# A nanobody against ribosomal protein uL5, one mutation at a time

The surface covered by this nanobody was a patch of helices and adjoining loop, where hydrophobic side chains lay among charged ones. It belonged to our target, the large ribosomal subunit protein uL5 from Orientia. Every structure and binding outcome here was predicted by computation, and none came from an assay.

Target sequence: MALSFEELSFKEIKEKERQELQKKFGYSNNHQTPRIKKIVVTMCVGDAVVDSKIIYYVKKCMAMITGQEPGLIKAKKSIAAFKLRKGMPIACKVTLRKKRAEDFIRRLVFEVFPRIKDFKGFSIKSFDREGNFSFGIKDIRVFIEIEDEQKKKDVIDKEIGIGIHIHTSTKSLLKAKALLKMRDIPFYD

Starting nanobody: EVQLLESGGGEVQPGGSLRLSCAASGFTFSNYFMSWYRQAPGKQREWVSVIGLRGNTYSAESVKGRFTISRDNAKNTLYLQMSSLRAEDTAVYYCAKAKGPDLTIDEEEIDYWGQGTLVTVKP

Computed backbone of the complex, before any changes:
């Protein structure tokens, strides 16, 4: 059976990544080569306390966006002023690894970032001291299938955002930036 | 002046294969994301596939697994290898260059189009 397009592309990118990083940073063996460990994707819904249908819609959206069923995040304390009860679902989260993480990055680079108005790329300031890269997208309608889904429903008329956290195996900002640049993530600095 | 010249279109049976080429000139080809679009008769033009500067690719769900975009920066040439062709793949295929060097597959961000090459998949 011939390899699928996704398998060949994934293998090719991983090998190019290894070779370029070894050349650029002089690693003595493959165990020192920095890599992407995981991508954590989160969606918070403040309105879940008012309309519980919103959290299940958000869960559906997350599954469509990531291709993976999300876990629910529940309130840890009750706050009567906001009608928030302990244990009430308030957000959802997905952790993407390996191929699913790489596929998600491709969606971001080629489908999502071009649809963000006035987007010029990222700064190295989006990295933390652990080499993790985090950003948010204020409106998930930049994902095409979400735009189509919202046209079918008249219930949710709000801008819903998503948080994306790419975890790397290196604390070096230079190495972490190189990892993301190899995947065509744009940086302006 | 920017020029994009597509070739390789033609008639093919269902399940067949074709390879499209796009010769590019007038800009630094290796510095730009490059895309294929297509327009079926009576339909709006739609994005098919894109390739980045580092060889990363992304394709529309309708062609994923069947079409492979590639580039040869030494020859300033973009390719689309099409396989397992279906009747719904019949369209004029266009090579596209975006306004920005590392931007966007949205049609509104495209500043130069090729003339198109017709692909016909017999019913």
């Amino acid at each position: 059976m011939a390899l699928s397009f996704e398998e060949l592309s994934f293998k090719e990118i991983k090998e190019k990544e290894r070779q370029e990083l070894q050349k650029k940073f002089g690693y003595s063996n493959n165990h020192q080569t920095p890599r992407i460990k995981k991508i954590v994707v989160t969606m918070c819904v403040g309105d879940a306390v008012v309309d519980s249908k919103i959290i299940y819609y958000v869960k559906k959206c997350m599954a469509m966006i990531t291709g993976q069923e999300p876990g629910l995040i529940k309130a840890k304390k009750s706050i009567a002023a906001f009608k928030l009860r302990k244990g009430m679902p308030i957000a959802c989260k997905v952790t993407l690894r390996k191929k699913r993480a790489e596929d998600f990055i491709r969606r971001l680079v080629f489908e999502v970032f071009p649809r963000i108005k006035d987007f010029k790329g990222f700064s190295i300031k989006s990295f933390d001291r652990e080499g993790n890269f985090s950003f948010g997208i204020k409106d998930i309608r930049v994902f095409i299938e979400i735009e189509d889904e919202q046209k079918k429903k008249d219930v949710i008329d709000k801008e819903i955002g998503i948080g994306i956290h790419i975890h790397t195996s290196t604390k070096s900002l230079l190495k972490a930036k190189a990892l993301l640049k190899m995947r065509d993530i744009p940086f302006y600095d | 002046e920017v020029q994009l010249l597509e070739s390789g279109g033609g008639e093919v049976q269902p399940g067949g294969s074709l390879r499209l080429s796009c010769a590019a000139s007038g800009f630094t080809f290796s510095n730009y994301f490059m895309s294929w679009y297509r327009q079926a008769p009576g339909k709006q033009r739609e994005w098919v596939s894109v390739i980045g500067l580092r060889g990363n690719t992304y394709s529309a769900e309708s062609v994923k697994g069947r079409f492979t975009i590639s580039r040869d920066n030494a020859k300033n040439t973009l390719y689309l290898q099409m396989s397992s062709l279906r009747a719904e793949d019949t369209a004029v295929y266009y090579c596209a260059k975006a306004k920005g060097p590392d931007l966007t597959i949205d049609e509104e961000e495209i500043d130069y189009w090729g003339q198109g090459t017709l692909v016909t998949v017999k019913p």

Numbering runs sequentially along each chain and follows no antibody scheme. At the start, the binder's CDR2 loop supplied most of the contacts, around target Phe110 and Asp184, with CDR1 and CDR3 alongside. Each variant was compared with the template, meaning the best design up to that point.

## Variant 1: Arg54His

Arg54His left the binder's predicted hold on the target far tighter. In CDR2, the arginine had formed a salt bridge with target Glu20 and rested against Met182 and Asp184. Histidine gave up the bridge, kept the Met182 contact and the backbone hydrogen bond to Asp184, and added hydrogen bonds to Asp184 and the backbone of target Lys181.

Binder Ile105 lost touch with target Phe110, but the compact ring's new bonds probably outweighed the losses. This variant became the template.

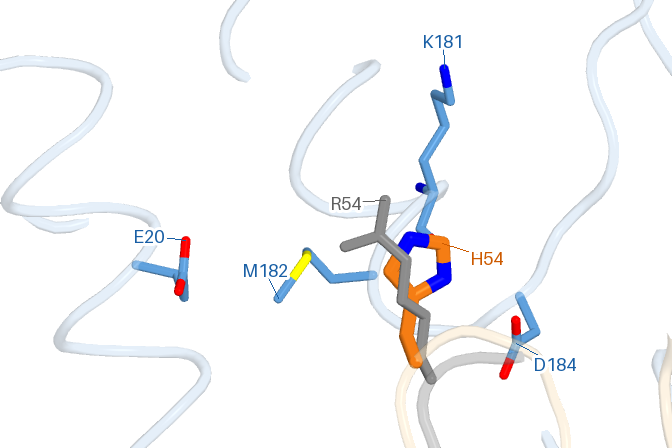
Arg54His, with the old side chain gray, the new one orange, and target Glu20, Lys181, Met182 and Asp184 blue. Here and below, any dashes link polar atoms that lie close in one sampled model; the description keeps to bonds found in a majority of the models.

## Variant 2: Val50Gln

In the Val50Gln variant, the modelled hold was much weaker. This CDR2 valine had sat against target Phe110, whereas with glutamine the binder could not be placed reliably. A longer, polar side chain presumably made a poor neighbor for the aromatic ring.

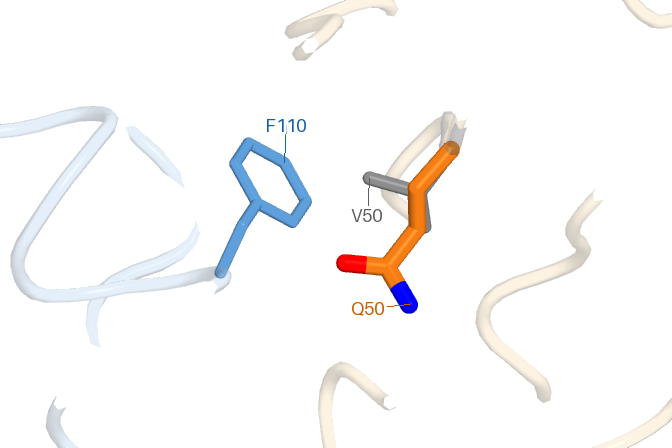
Val50Gln laid onto the template's pose, with target Phe110.

## Variant 3: Val50Leu

The Val50Leu variant was predicted to bind far less tightly than the template. Leucine preserved the greasy character facing target Phe110, yet no dependable pose emerged. That suggested that size and shape mattered too, and valine stayed.

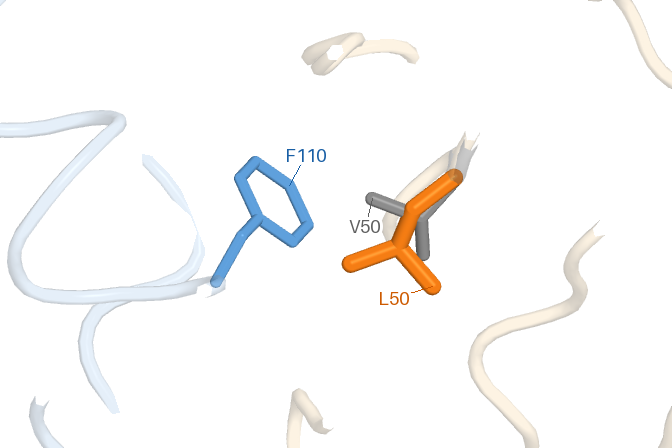
Val50Leu superimposed on the template's pose, beside target Phe110.

## Variant 4: Gly52Thr

In predicted binding, the Gly52Thr variant was severely impaired. Gly52, also in CDR2, had only grazed target Phe110 and Asp184, and threonine left the binder's position uncertain. There may have been no room for a side chain.

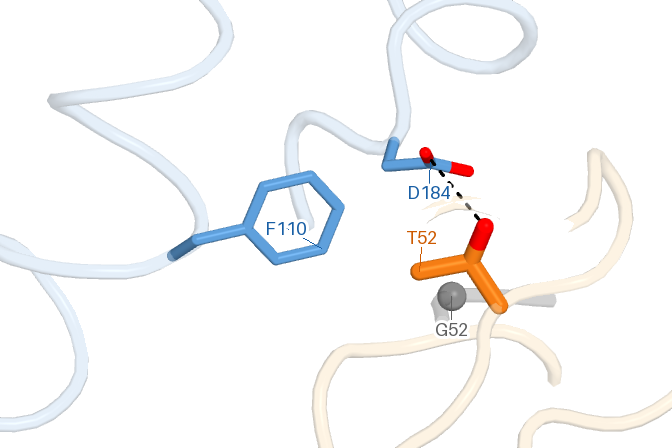
Gly52Thr, with target Phe110 and Asp184.

## Variant 5: Gly52Ala

Against the template, Gly52Ala was computed to be far weaker. Adding just a methyl group near target Phe110 and Asp184 left no credible complex. Either space was very tight, or the loop may have needed a backbone shape that only glycine adopts easily.

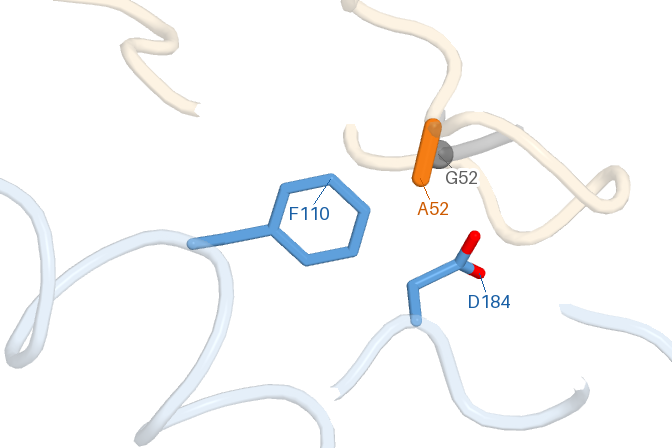
Gly52Ala, beside target Phe110 and Asp184.

## Variant 6: Asn56Arg

Asn56Arg left the expected hold much looser. The CDR2 asparagine had lain against target Phe110 and Arg183 while hydrogen bonding to Asp184 and the Met182 backbone. Arginine traded those bonds for a salt bridge with target Glu102, and binder Tyr58 lost contact with target Arg106. The lost bonds were a likely cost, perhaps compounded by the new positive charge near target Arg106 and Arg183.

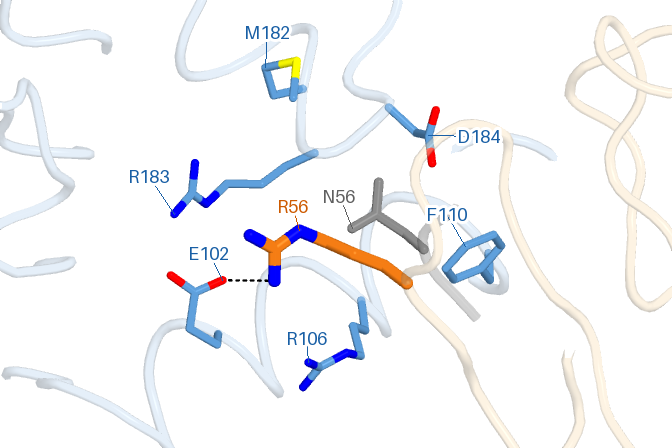
Asn56Arg, with target Glu102, Arg106, Phe110, Met182, Arg183 and Asp184.

## Variant 7: Gly55Ile

With Gly55Ile, the predicted grip was far weaker. This CDR2 glycine had brushed target Ile13 and Asp184, and the variant gave no trustworthy pose. A bulky, branched residue may have crowded the target or strained the loop.

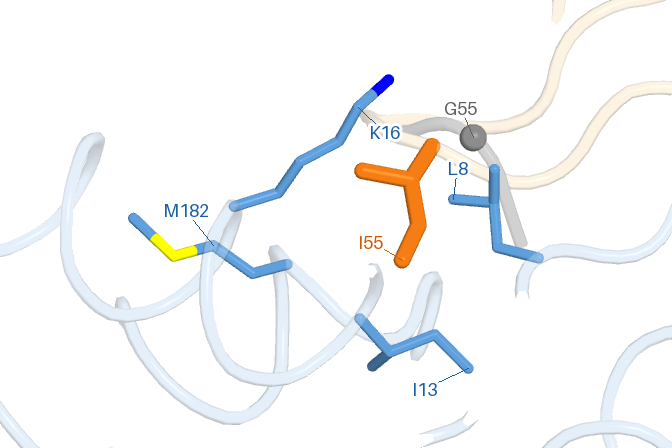
Gly55Ile, with target Leu8, Ile13, Lys16 and Met182.

## Variant 8: Asp106Tyr

The Asp106Tyr variant was predicted to bind more tightly than the template. In CDR3, the aspartate had scarcely reached target Arg115. Tyrosine settled against target Pro114 and Arg115 and hydrogen bonded to the Glu111 backbone, although binder Tyr58 slipped off target Arg106. The broad ring apparently used surface that aspartate had left uncovered, and the mutation joined His54 in the template.

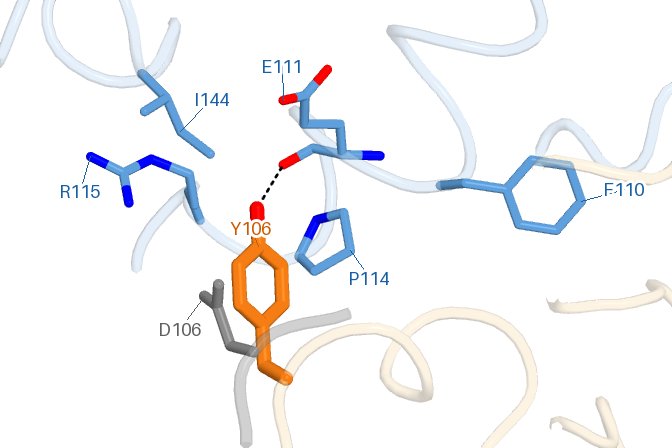
Asp106Tyr, with target Phe110, Glu111, Pro114, Arg115 and Ile144.

## Variant 9: Asn56Arg

On the updated template, modelled binding of the Asn56Arg variant was badly impaired. The binder shifted, with arginine touching target Ile13, Phe110 and Arg183 and pairing with Glu102. These contacts apparently could not replace asparagine's hydrogen bonds, and the charge again lay near target Arg106 and Arg183.

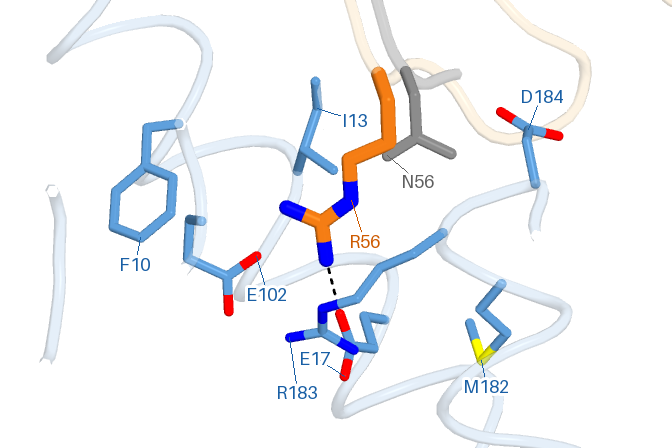
Asn56Arg, with target Phe10, Ile13, Glu17, Glu102, Met182, Arg183 and Asp184.

## Variant 10: Phe33Tyr

Relative to the template, Phe33Tyr came out weaker in the prediction. The CDR1 phenylalanine had leaned on target Val109, Phe110 and Asp184. Tyrosine gained a hydrogen bond to Asp184 but lost the Val109 contact. The bond perhaps failed to repay that loss and the cost of taking a hydroxyl out of water.

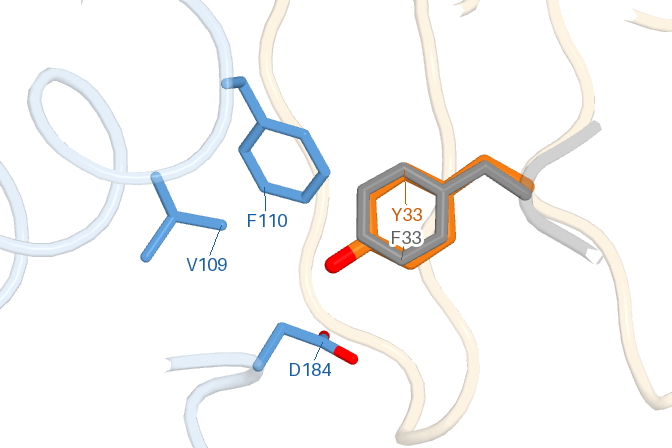
Phe33Tyr, with target Val109, Phe110 and Asp184.

## Variant 11: Glu109Asn

Glu109Asn left the computed hold tighter. This CDR3 glutamate had made no lasting contact with the target, and asparagine merely skimmed target Pro114, so the contacts did not explain the gain. The mutation was carried forward with His54 and Tyr106.

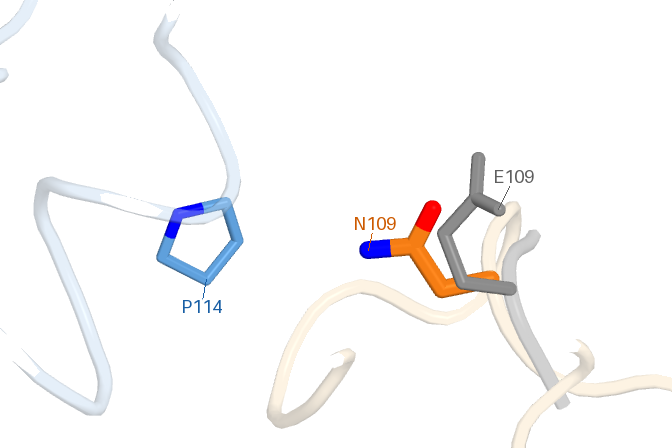
Glu109Asn, with target Pro114.

## Variant 12: Asn56Arg

In this Asn56Arg variant, the predicted hold was weaker than the new template's. Arginine formed salt bridges with target Glu17 and Glu102 but still sat near Arg106 and Arg183, and binder His54 lost its packing against target Asp184. Once more, salt bridges seemed a poor exchange for asparagine's hydrogen bonds.

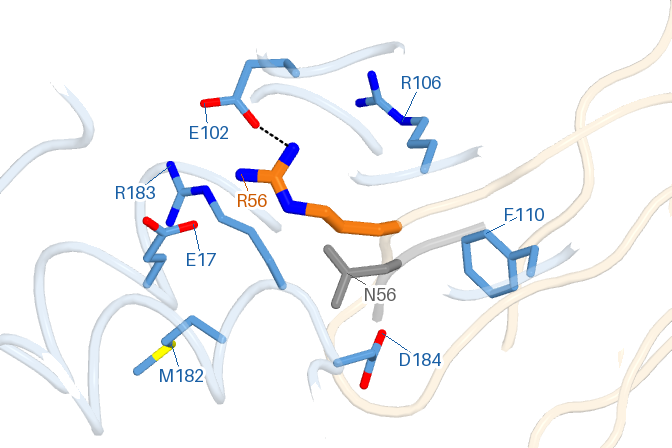
Asn56Arg, with target Glu17, Glu102, Arg106, Phe110, Met182, Arg183 and Asp184.

## Variant 13: Gly52His

The Gly52His variant was expected to bind far less tightly than the template. Glycine's light touch on target Phe110 and Asp184 gave way to an unresolved pose. As with threonine and alanine, the simplest reading was that this spot could not accommodate a side chain.

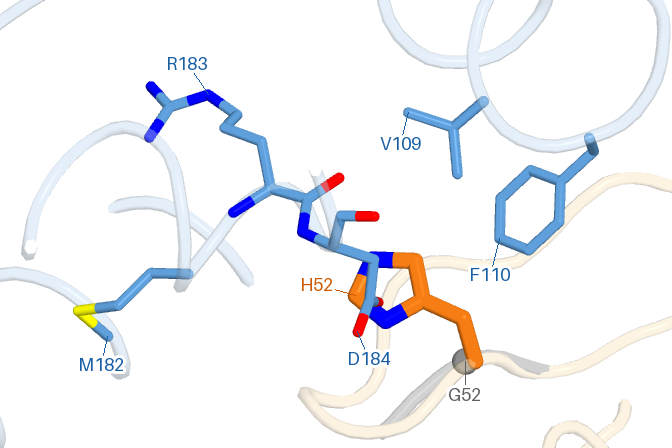
Gly52His laid onto the template's pose, with target Val109, Phe110, Met182, Arg183 and Asp184.

## Variant 14: Tyr58Asn

In computed binding, the Tyr58Asn variant was impaired. In the current template, this CDR2 tyrosine spread across target Arg106, Arg107, Phe110 and Glu111. Asparagine retained the Phe110 contact and a hydrogen bond to Glu111, but the other packing disappeared and the binder moved. The ring's breadth therefore seemed to matter.

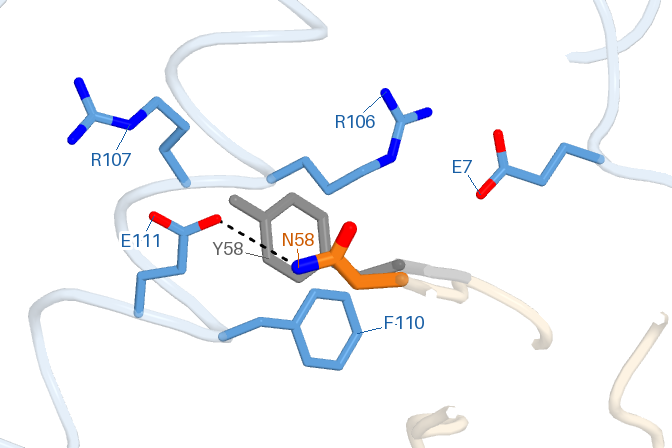
Tyr58Asn, with target Glu7, Arg106, Arg107, Phe110 and Glu111.

## Variant 15: Asn56Leu

Compared with the template, Asn56Leu was modelled as weaker. Leucine nestled against target Arg106, Phe110 and Arg183, and binder Thr57 gained a backbone hydrogen bond to target Arg106. Leucine is close to asparagine in size, which pointed to the missing hydrogen bonds with target Met182 and Asp184 as the cost.

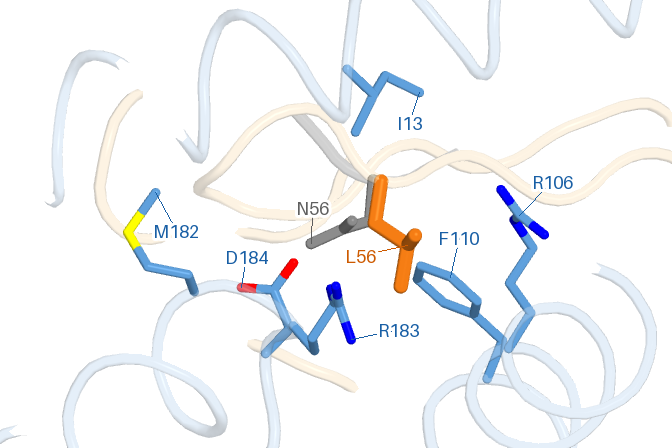
Asn56Leu, with target Ile13, Arg106, Phe110, Met182, Arg183 and Asp184.

## Variant 16: Val50Ala

Val50Ala left the predicted hold far looser. Alanine still touched target Phe110, but the binder repositioned. Its Thr57 gained a backbone hydrogen bond to target Arg106, while its His54 and Asn56 stopped packing against target Asp184 and Arg183, respectively. With both longer and shorter replacements faring poorly, valine appeared to be a closely fitted spacer.

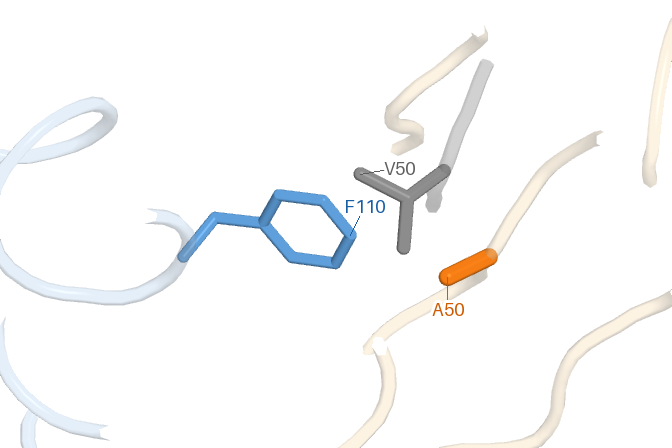
Val50Ala, with target Phe110.

## Variant 17: Asn56Asp

In the Asn56Asp variant, the modelled hold was much weaker. Aspartate touched target Phe110 and formed a salt bridge with Arg106, but the hydrogen bonds to Met182 and Asp184 vanished, as did binder His54's packing against target Asp184. Aspartate resembles asparagine in shape but lacks its hydrogen bond donor. All the replacements here were consistent with a need for a donor of just that reach.

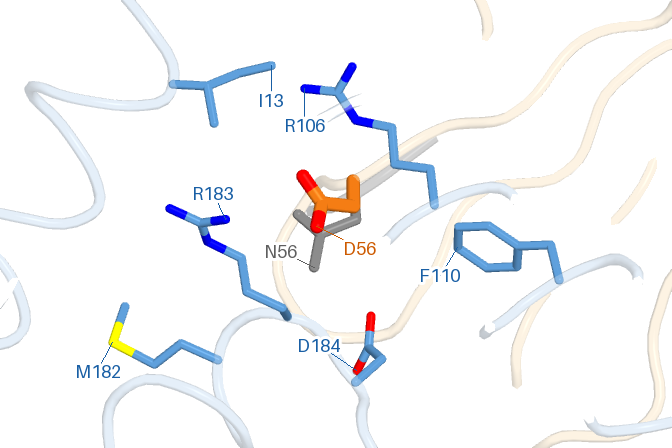
Asn56Asp, with target Ile13, Arg106, Phe110, Met182, Arg183 and Asp184.

## What this target wants from a binder

The best design overall carried Arg54His, Asp106Tyr and Glu109Asn. It was predicted to bind far better than the start, with a confidently modelled interface.

Final nanobody: EVQLLESGGGEVQPGGSLRLSCAASGFTFSNYFMSWYRQAPGKQREWVSVIGLHGNTYSAESVKGRFTISRDNAKNTLYLQMSSLRAEDTAVYYCAKAKGPDLTIYEENIDYWGQGTLVTVKP

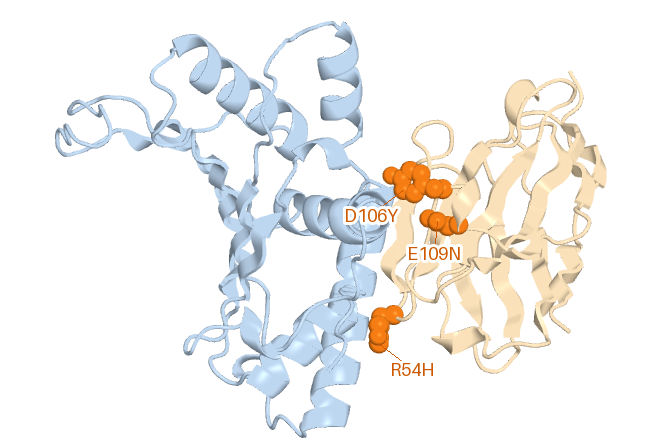
The final complex, with the target pale blue, the binder pale orange, and side chains that differ from the start as orange spheres.

The predictions favored a binder built around target Phe110 and Asp184. Facing Phe110, they preferred phenylalanine at binder position 33, a snug valine at 50 and a broad tyrosine at 58. Along target Lys181 to Asp184, they preferred compact hydrogen bonding side chains, histidine at binder position 54 and asparagine at 56, supported by backbone bonds from Leu53 and His54. In CDR3, where Thr104 and Ile105 met target Phe110 and Glu111, they favored tyrosine at 106 to cover target Pro114 and Arg115. Asparagine at binder position 109 also helped, for unclear reasons.

The predictions went against replacing the binder's glycines at 52 and 55, resizing Val50, adding a hydroxyl to Phe33, shrinking Tyr58, or trading the amide of Asn56 for a charged or greasy group. On this surface, close fit and well placed hydrogen bonds appeared to count for more than added salt bridges.